A methionine, one of two in a short loop that ends in a phenylalanine, marked the binding site on an EfeO-type cupredoxin-like domain-containing protein from Myxococcota.

Target sequence: MIRSSAARSLAVCFAASLTLAAACKKDGKVEAQPTPVTAGTIGADGIRRVAVEAGKQGYQPERIGGKPGEKLVLVFTRTADSTCISQLKTPDGKLVDLPRGTPVEVAVTVPASGEVGFACGMDMFHGAVVAEKTT

Starting antibody Fv: VH: EVQLVQSGAEVKKPGSSVKVSCKASGGTFSNYAYSWVRQAPGQGLEWMGAILVLRGTTNYAQKFQGRVTITADESTSTAYMELSSLRSEDTAVYYCARYDPNNLFFEYWGQGTLVTVSS VL: NFMLTQPHSVSESPGKTVTISCTRSSGKIPKRYLQWYQQRPGSAPTTVIYEGNKRPSGVPDRFSGSIDSSSNSASLTISGLKTEDEADYYCQSPDFSQSLFVFGGGTKLTVL

Here is the predicted structure of the unmutated complex.
Amino acid sequence: MIRSSAARSLAVCFAASLTLAAACKKDGKVEAQPTPVTAGTIGADGIRRVAVEAGKQGYQPERIGGKPGEKLVLVFTRTADSTCISQLKTPDGKLVDLPRGTPVEVAVTVPASGEVGFACGMDMFHGAVVAEKTT
Amino acid sequence: EVQLVQSGAEVKKPGSSVKVSCKASGGTFSNYAYSWVRQAPGQGLEWMGAILVLRGTTNYAQKFQGRVTITADESTSTAYMELSSLRSEDTAVYYCARYDPNNLFFEYWGQGTLVTVSS
Amino acid sequence: NFMLTQPHSVSESPGKTVTISCTRSSGKIPKRYLQWYQQRPGSAPTTVIYEGNKRPSGVPDRFSGSIDSSSNSASLTISGLKTEDEADYYCQSPDFSQSLFVFGGGTKLTVL
């Protein structure tokens, strides 16, 4: 259990949202979700590319925002000598190898609502592509 | 220098629950994952699940999904495994084992906790 | 999902060499995601080989590991066999598709 999450979460305008798919809570504590990152670079094909570092402590950013139906490319670069993070479970359920230092592109369509997840090979580190709420 | 010390042996009745503790010393508790592995008498090793302490994420073997709960308390550097709805075939030695998610091998093991389920 | 199959028992005389096999039932055996554990009677397991062929500090070099892709198997080889090597030996590998760790059935090594 950690007190570290509160400081990071409170610096951003949005309070953590609560998508708790398969994860268990720690005893007596509720964990805040990081605010989705919507940045990235539009490529020549018009598709937004978001760099994702796969490191010793998981994915950075671990939550990526987008407009419902938006096509994205996540560009994973593994920076750690790690056996768990070297295997990526993509949102469509495929298992993809992440060679160290070599960018790997993963196409994702932002869902109509909610989120789609990705995870390391032992399902310990998680990330998500999160649909922005619209009115 | 790394040590994992588990709670003592338990005798339980069918239908009850058991909670086994695993206190870690030597090193930074939150940087590791803690697995629980059991061994029935005369049988092999069976992985039950794990917790990554830093993220609080758990992963359970399908056989135990719904019956096992793995938790961690960072203030005491202690991992826990609770198994509910006990049956006689749950009689086993229960081990905790620490692994670095970067290496995926169980480098340090607790001494084991015998849980006997009998009426 | 796959199984790891080991012989139930092996025996050999002190000073000789023994090899314990570990065969994966489906899918390709990985070269770097395979471990070997030693368990003496009444004790917790300890690691003797990780990542297919590496030894943790303190494990003597007479313990070695190898992977044979053609037979889809791993081998633990113990040369210069000593009576203290008498133990149960387990291979282990992650199943990333199911996010679980798979153990072999174990091999009882007797040193006669």

All structures and shifts in binding were computed, and none was checked by experiment. H: and L: mark the antibody's heavy and light chains, unprefixed residues belong to the target, and numbering is sequential along each chain.

## Trial 1

H:p.Pro101Leu replaced a CDR-H3 proline that rested on Phe125 and shared a backbone hydrogen bond with Cys84. The mutation was predicted to be beneficial and entered the parent sequence, the best design so far. The leucine added backbone bonds to Ser82 and Thr83 and packed against Cys84, although a few contacts elsewhere lapsed. Removing the proline ring probably freed the backbone to pair with the target.

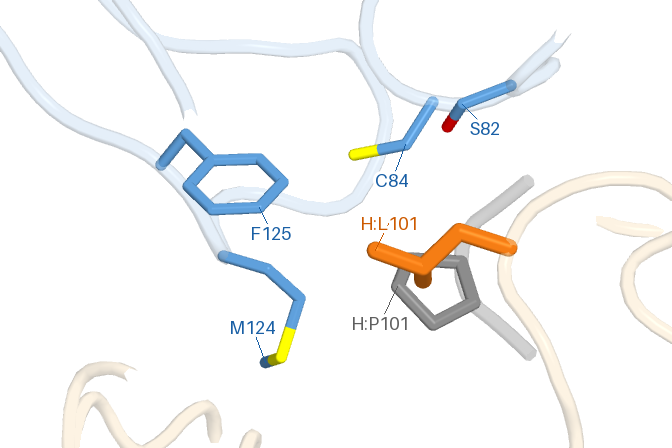
H:p.Pro101Leu is shown with the old side chain gray, the new one orange, and target residues Ser82, Cys84, Met124 and Phe125 blue. Only one of the repeated predictions is pictured each time, with dashes for its possible hydrogen bonds; only those that persist from model to model count as bonds in the text.

## Trial 2

In H:p.Leu52Phe + H:p.Arg55Asn + L:p.Ser97Glu + L:p.Ser99Tyr, the leucine had covered Met124 and Phe125, and the arginine had paired with Glu62. L:Ser97 had grazed Lys89, while L:Ser99 had hydrogen-bonded to Lys89 and the Gly121 backbone. The set was predicted to be highly damaging. No reliable pose emerged, so losing the salt bridge and crowding the site with rings were only possible causes.

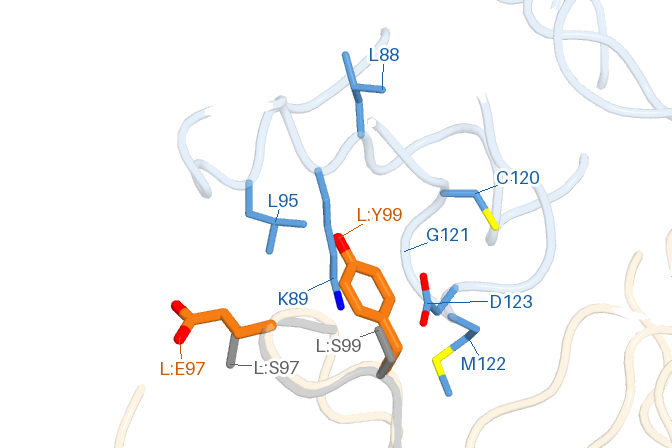
L:p.Ser99Tyr + L:p.Ser97Glu is laid onto the earlier pose near Lys89, Leu95, Gly121 and Met122.

## Trial 3

H:p.Val53Pro + H:p.Asn102Asp altered a valine with no lasting target contact and an asparagine bonded to Ser82 and Thr83. The variant was expected to be a stronger binder and became the parent sequence. The aspartate stayed against both residues and gained a salt bridge to Lys56, while H:Leu101 reached Met124. Charge pairing was the likely benefit, though the proline may have helped by stiffening CDR-H2.

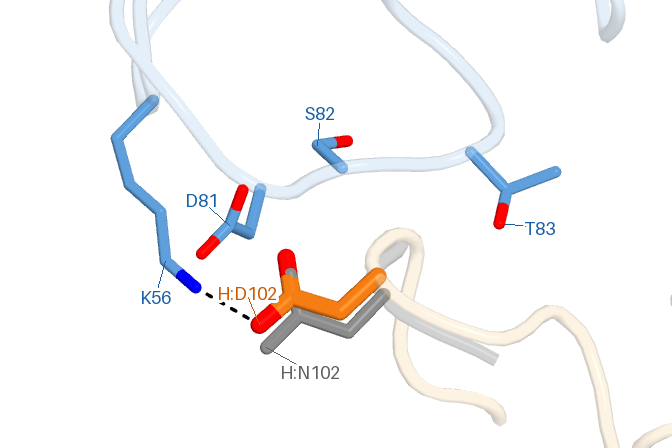
H:p.Asn102Asp appears with Lys56, Asp81, Ser82 and Thr83.

## Trial 4

H:p.Arg55Lys + L:p.Ser97Glu changed an arginine that engaged Gln57, Glu62 and Phe125, and a serine whose backbone bonded to Lys89. The pair was predicted to be helpful and was kept. The pose shifted, but both new residues repeated the old contacts, leaving the gain unexplained.

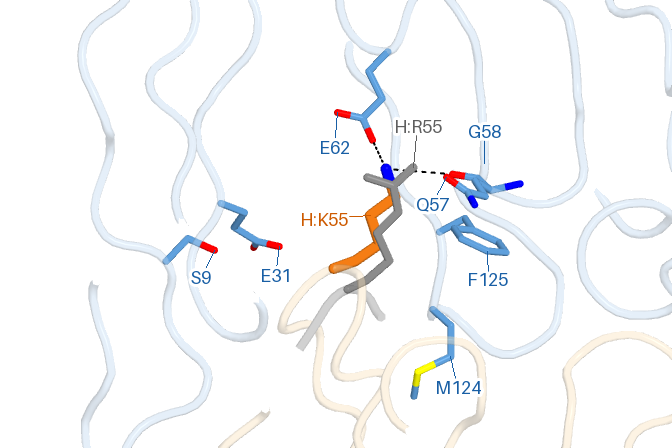
H:p.Arg55Lys is drawn with Gln57, Glu62 and Phe125.

## Trial 5

H:p.Ile51Phe + L:p.Ser99Thr replaced an isoleucine that brushed Met124 and the serine lying against Lys89, Gly121 and Met122. The mutations were predicted to destabilize the complex greatly and were dropped. Threonine kept the Lys89 bond and touched Met122 and Asp123, but lost the Gly121 bond, and L:Glu97 released Lys89. Its extra methyl may have fitted poorly against the loop, although the bulky phenylalanine could also have shifted the pose.

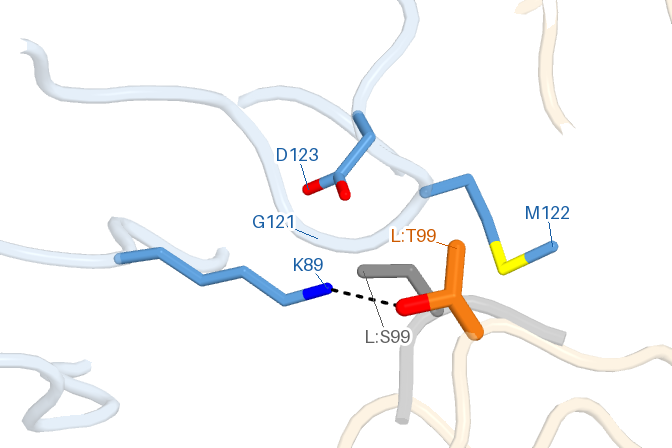
L:p.Ser99Thr is shown with Lys89, Gly121, Met122 and Asp123.

## Trial 6

H:p.Thr58Tyr + H:p.Asp102Tyr + L:p.Ser99Asp involved a threonine at the edge of Met124, the salt-bridge partner of Lys56, and the serine bonded to Lys89 and Gly121. The result was expected to be a much weaker binder. It could not be placed with confidence, but removing the charge opposite Lys56 plausibly contributed.

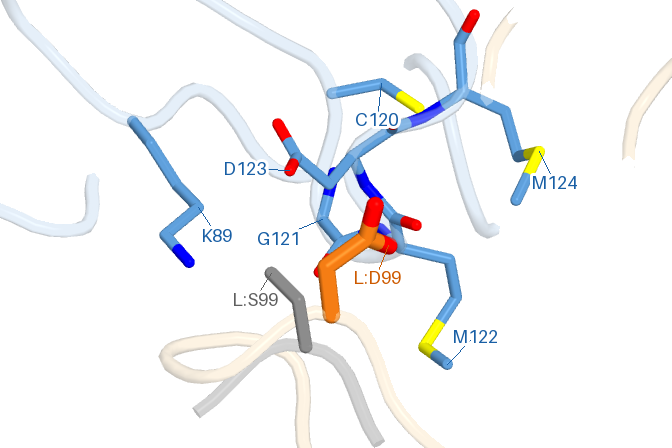
L:p.Ser99Asp is overlaid on the earlier pose beside Lys89, Gly121, Met122 and Asp123.

## Trial 7

Before H:p.Thr58Asn + H:p.Tyr99Phe + H:p.Leu104Tyr + L:p.Phe101His, the first two residues had only skimmed the methionine loop. H:Leu104 had spanned Thr83 and Met122, and L:Phe101 had leaned on Met122. The combination was predicted to be strongly deleterious. H:Tyr104 reached only Thr83, H:Leu101 left Met124, and the more polar histidine stayed on Met122. Poorer hydrophobic cover for the methionines was a likely cause.

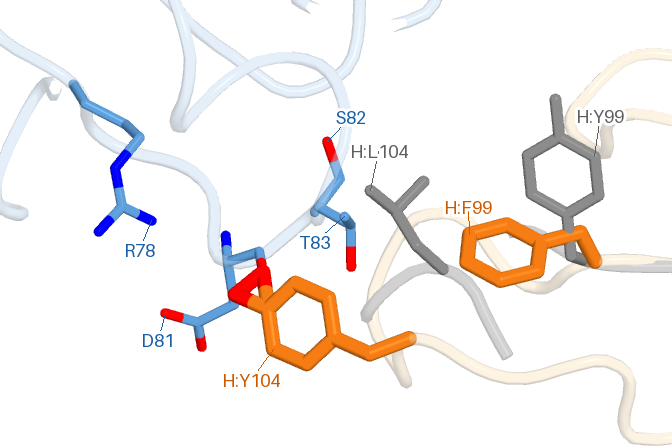
H:p.Leu104Tyr + H:p.Tyr99Phe appears near Arg78, Asp81, Ser82 and Thr83, with the old binder laid onto the new pose.

## Trial 8

H:p.Pro53Arg + H:p.Gly56Gln + L:p.Pro94Ser + L:p.Leu100Asp changed two heavy-chain residues without persistent contacts and two light-chain residues that grazed Met122. Together they were predicted to be very harmful. With no dependable pose, contacts offered no explanation, though replacing two prolines and a glycine may have reshaped the loops.

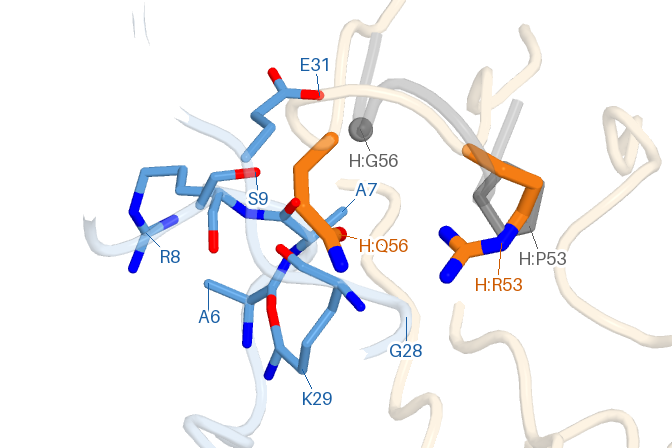
H:p.Pro53Arg + H:p.Gly56Gln is placed on the earlier pose near Arg8, Ser9, Lys29 and Glu31.

## Trial 9

H:p.Ile51Leu + H:p.Leu104Arg + L:p.Tyr33Gly replaced the isoleucine bordering Met124, the leucine on Thr83 and Met122, and a tyrosine on Thr83. This variant was expected to be a far weaker binder. Its placement was uncertain, but a charge beside Met122 and a missing side chain beside Thr83 could both have spoiled the packing.

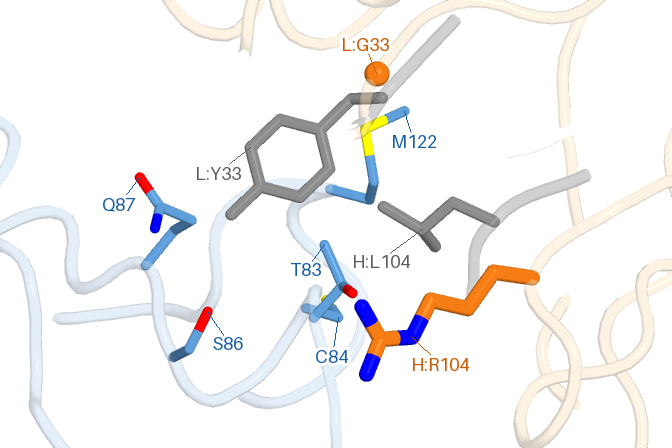
H:p.Leu104Arg + L:p.Tyr33Gly is laid onto the earlier pose with Thr83, Cys84, Ser86 and Met122.

## Trial 10

H:p.Leu101Lys + H:p.Asp102Lys + L:p.Glu97Asp + L:p.Ser99Thr altered the CDR-H3 pair that held Ser82 through Cys84, and two CDR-L3 partners of Lys89. The set was predicted to be severely damaging. The antibody adopted a different pose, with H:Lys101 at Asp123 and His126, H:Lys102 disengaged, and both light-chain residues at Ser82. Repulsion from Lys56 and a charge on a formerly hydrophobic contact probably disfavored the original arrangement.

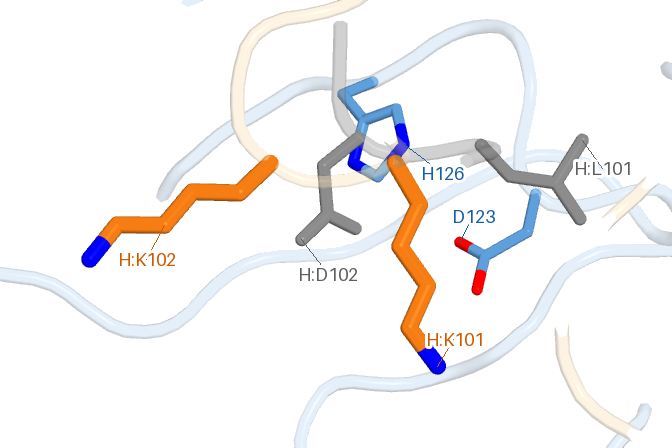
H:p.Leu101Lys + H:p.Asp102Lys is shown by Asp123 and His126, with the old binder superimposed on the new pose.

## Trial 11

In H:p.Leu54Gln + L:p.Phe96Lys, the leucine had rested on Gln57, and the phenylalanine had nestled among Thr83, Gln87, Leu95, Gly121 and Met122. The pair was predicted to destabilize the complex markedly. Glutamine gained a hydrogen bond to Gln57, but lysine retained only Gln87, and CDR-L3 lost its backbone bonds to Lys89. A flexible, charged chain was probably a poor substitute for the broad ring.

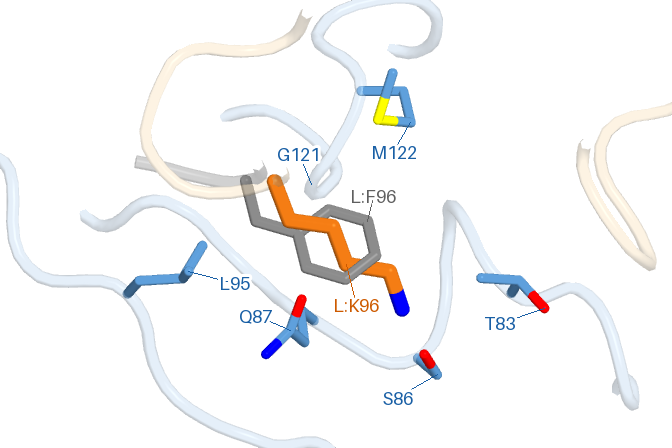
L:p.Phe96Lys is drawn with Thr83, Gln87, Leu95, Gly121 and Met122.

## Trial 12

H:p.Leu52Val + H:p.Tyr99Met changed the leucine over Met124 and Phe125 and a tyrosine in faint contact with both methionines. The mutations were predicted to be harmful and were not kept. Both new residues touched Met124, but valine missed Phe125, and H:Thr57 and H:Leu101 stopped packing against Met124. Valine may have been too short to span the patch.

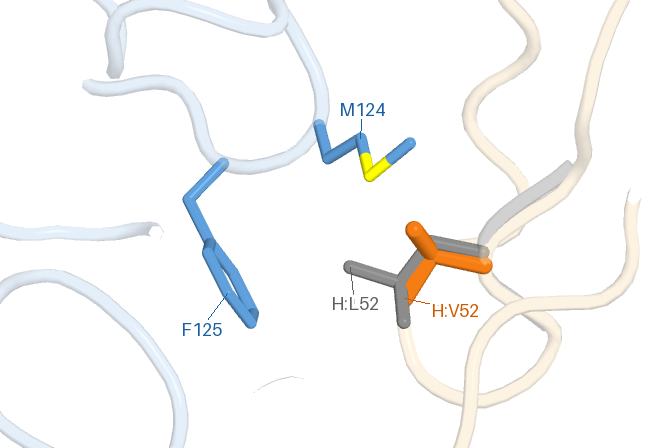
H:p.Leu52Val appears beside Met124 and Phe125, with the old binder laid onto the new pose.

## Trial 13

H:p.Thr58Ala + H:p.Leu101Pro + L:p.Glu97Ser trimmed the threonine near Met124 and restored two starting residues. The leucine had engaged Ser82 through Cys84, Met124 and Phe125, and the glutamate's backbone had bonded to Lys89. The set was predicted to be deleterious. Proline kept only the Cys84 backbone bond, serine lost the Lys89 bond, and alanine made no lasting contact. This fitted the idea that proline restricted backbone pairing, without isolating it.

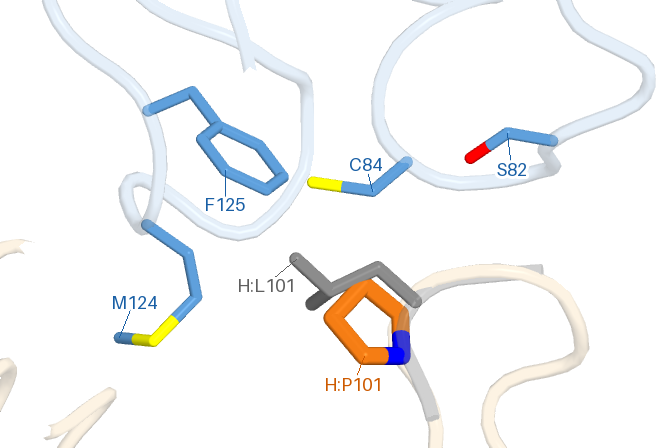
H:p.Leu101Pro is shown with Ser82, Cys84, Met124 and Phe125.

## Trial 14

H:p.Leu54Ile + L:p.Tyr33Pro + L:p.Phe101Tyr replaced residues lying against Gln57, Thr83 and Met122, respectively. The combination was predicted to be advantageous and joined the parent sequence, unchanged since trial 4. Proline and tyrosine kept their partners, while isoleucine only brushed Gln57. In the shifted pose, L:Arg32 formed a salt bridge with Asp81 and L:Pro94 settled on Met122. The new proline may have oriented the neighboring arginine.

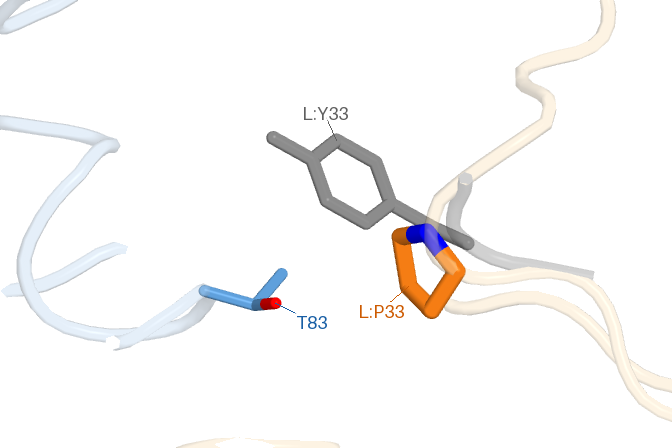
L:p.Tyr33Pro is drawn beside Thr83, with the old binder overlaid on the new pose.

## Trial 15

In H:p.Gly56Asp + H:p.Thr57Ser + H:p.Tyr99Thr + L:p.Leu100Ala, the old threonine had bonded to the Met124 backbone and packed against Met124 and His126. The glycine had grazed Lys25 and Lys26, the leucine had skimmed Met122, and the tyrosine had lacked a steady partner. The set was predicted to stabilize the complex and was carried forward. Serine held Met124 and gained a hydrogen bond to His126, while H:Asn59 reached Asp123. These contacts may explain the gain, though the other mutations could have acted indirectly.

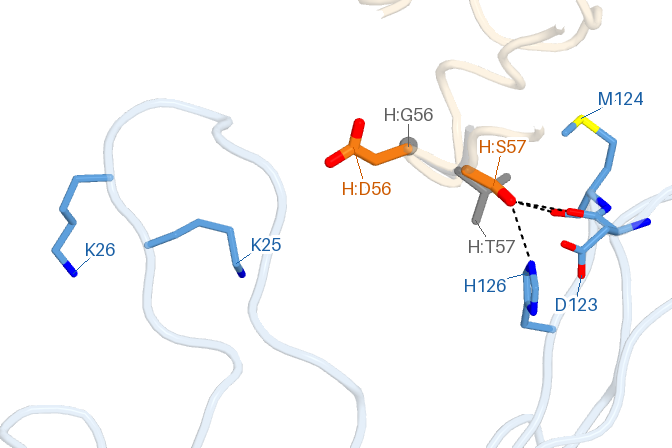
H:p.Thr57Ser + H:p.Gly56Asp appears with Lys25, Lys26, Asp123, Met124 and His126.

## The resulting design

The best design combined the mutations of trials 1, 3, 4, 14 and 15 and had a confidently modelled interface. It was expected to be a much stronger binder than the starting antibody.

Final sequence: VH: EVQLVQSGAEVKKPGSSVKVSCKASGGTFSNYAYSWVRQAPGQGLEWMGAILPIKDSTNYAQKFQGRVTITADESTSTAYMELSSLRSEDTAVYYCARTDLDNLFFEYWGQGTLVTVSS VL: NFMLTQPHSVSESPGKTVTISCTRSSGKIPKRPLQWYQQRPGSAPTTVIYEGNKRPSGVPDRFSGSIDSSSNSASLTISGLKTEDEADYYCQSPDFEQSAYVFGGGTKLTVL

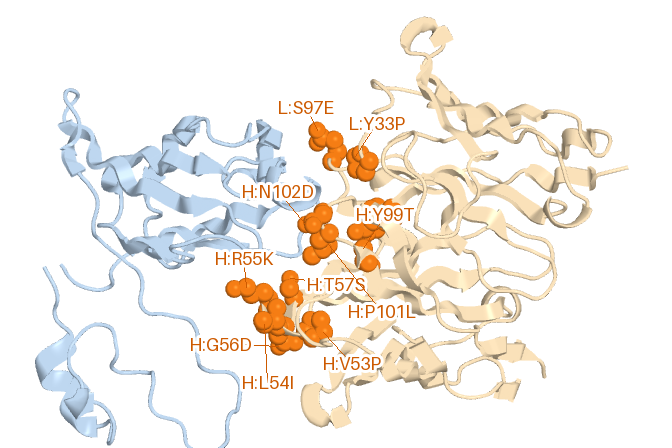
The whole final complex is shown with the target pale blue, the binder pale orange, and side chains that differ from the start as orange spheres.

The predictions favored hydrophobic or aromatic cover for the methionine loop: H:Leu104, L:Phe96 and L:Tyr101 around Met122, H:Leu52 across Met124 and Phe125, and H:Leu101 on Phe125 with its backbone bonded to Ser82 and Cys84. Around that core they favored complementary charges, with H:Asp102 facing Lys56, H:Lys55 facing Glu62 and L:Arg32 facing Asp81. Small hydroxyl side chains suited the loop's edges, where L:Ser99 bonded to Lys89 and Gly121, and H:Ser57 to Met124 and His126.

The changes to avoid were inferred mostly from combined mutations. The predictions disfavored positive charge in the hydrophobic core or opposite Lys56, proline in place of H:Leu101, valine or phenylalanine in place of H:Leu52, and every larger residue tried in place of L:Ser99.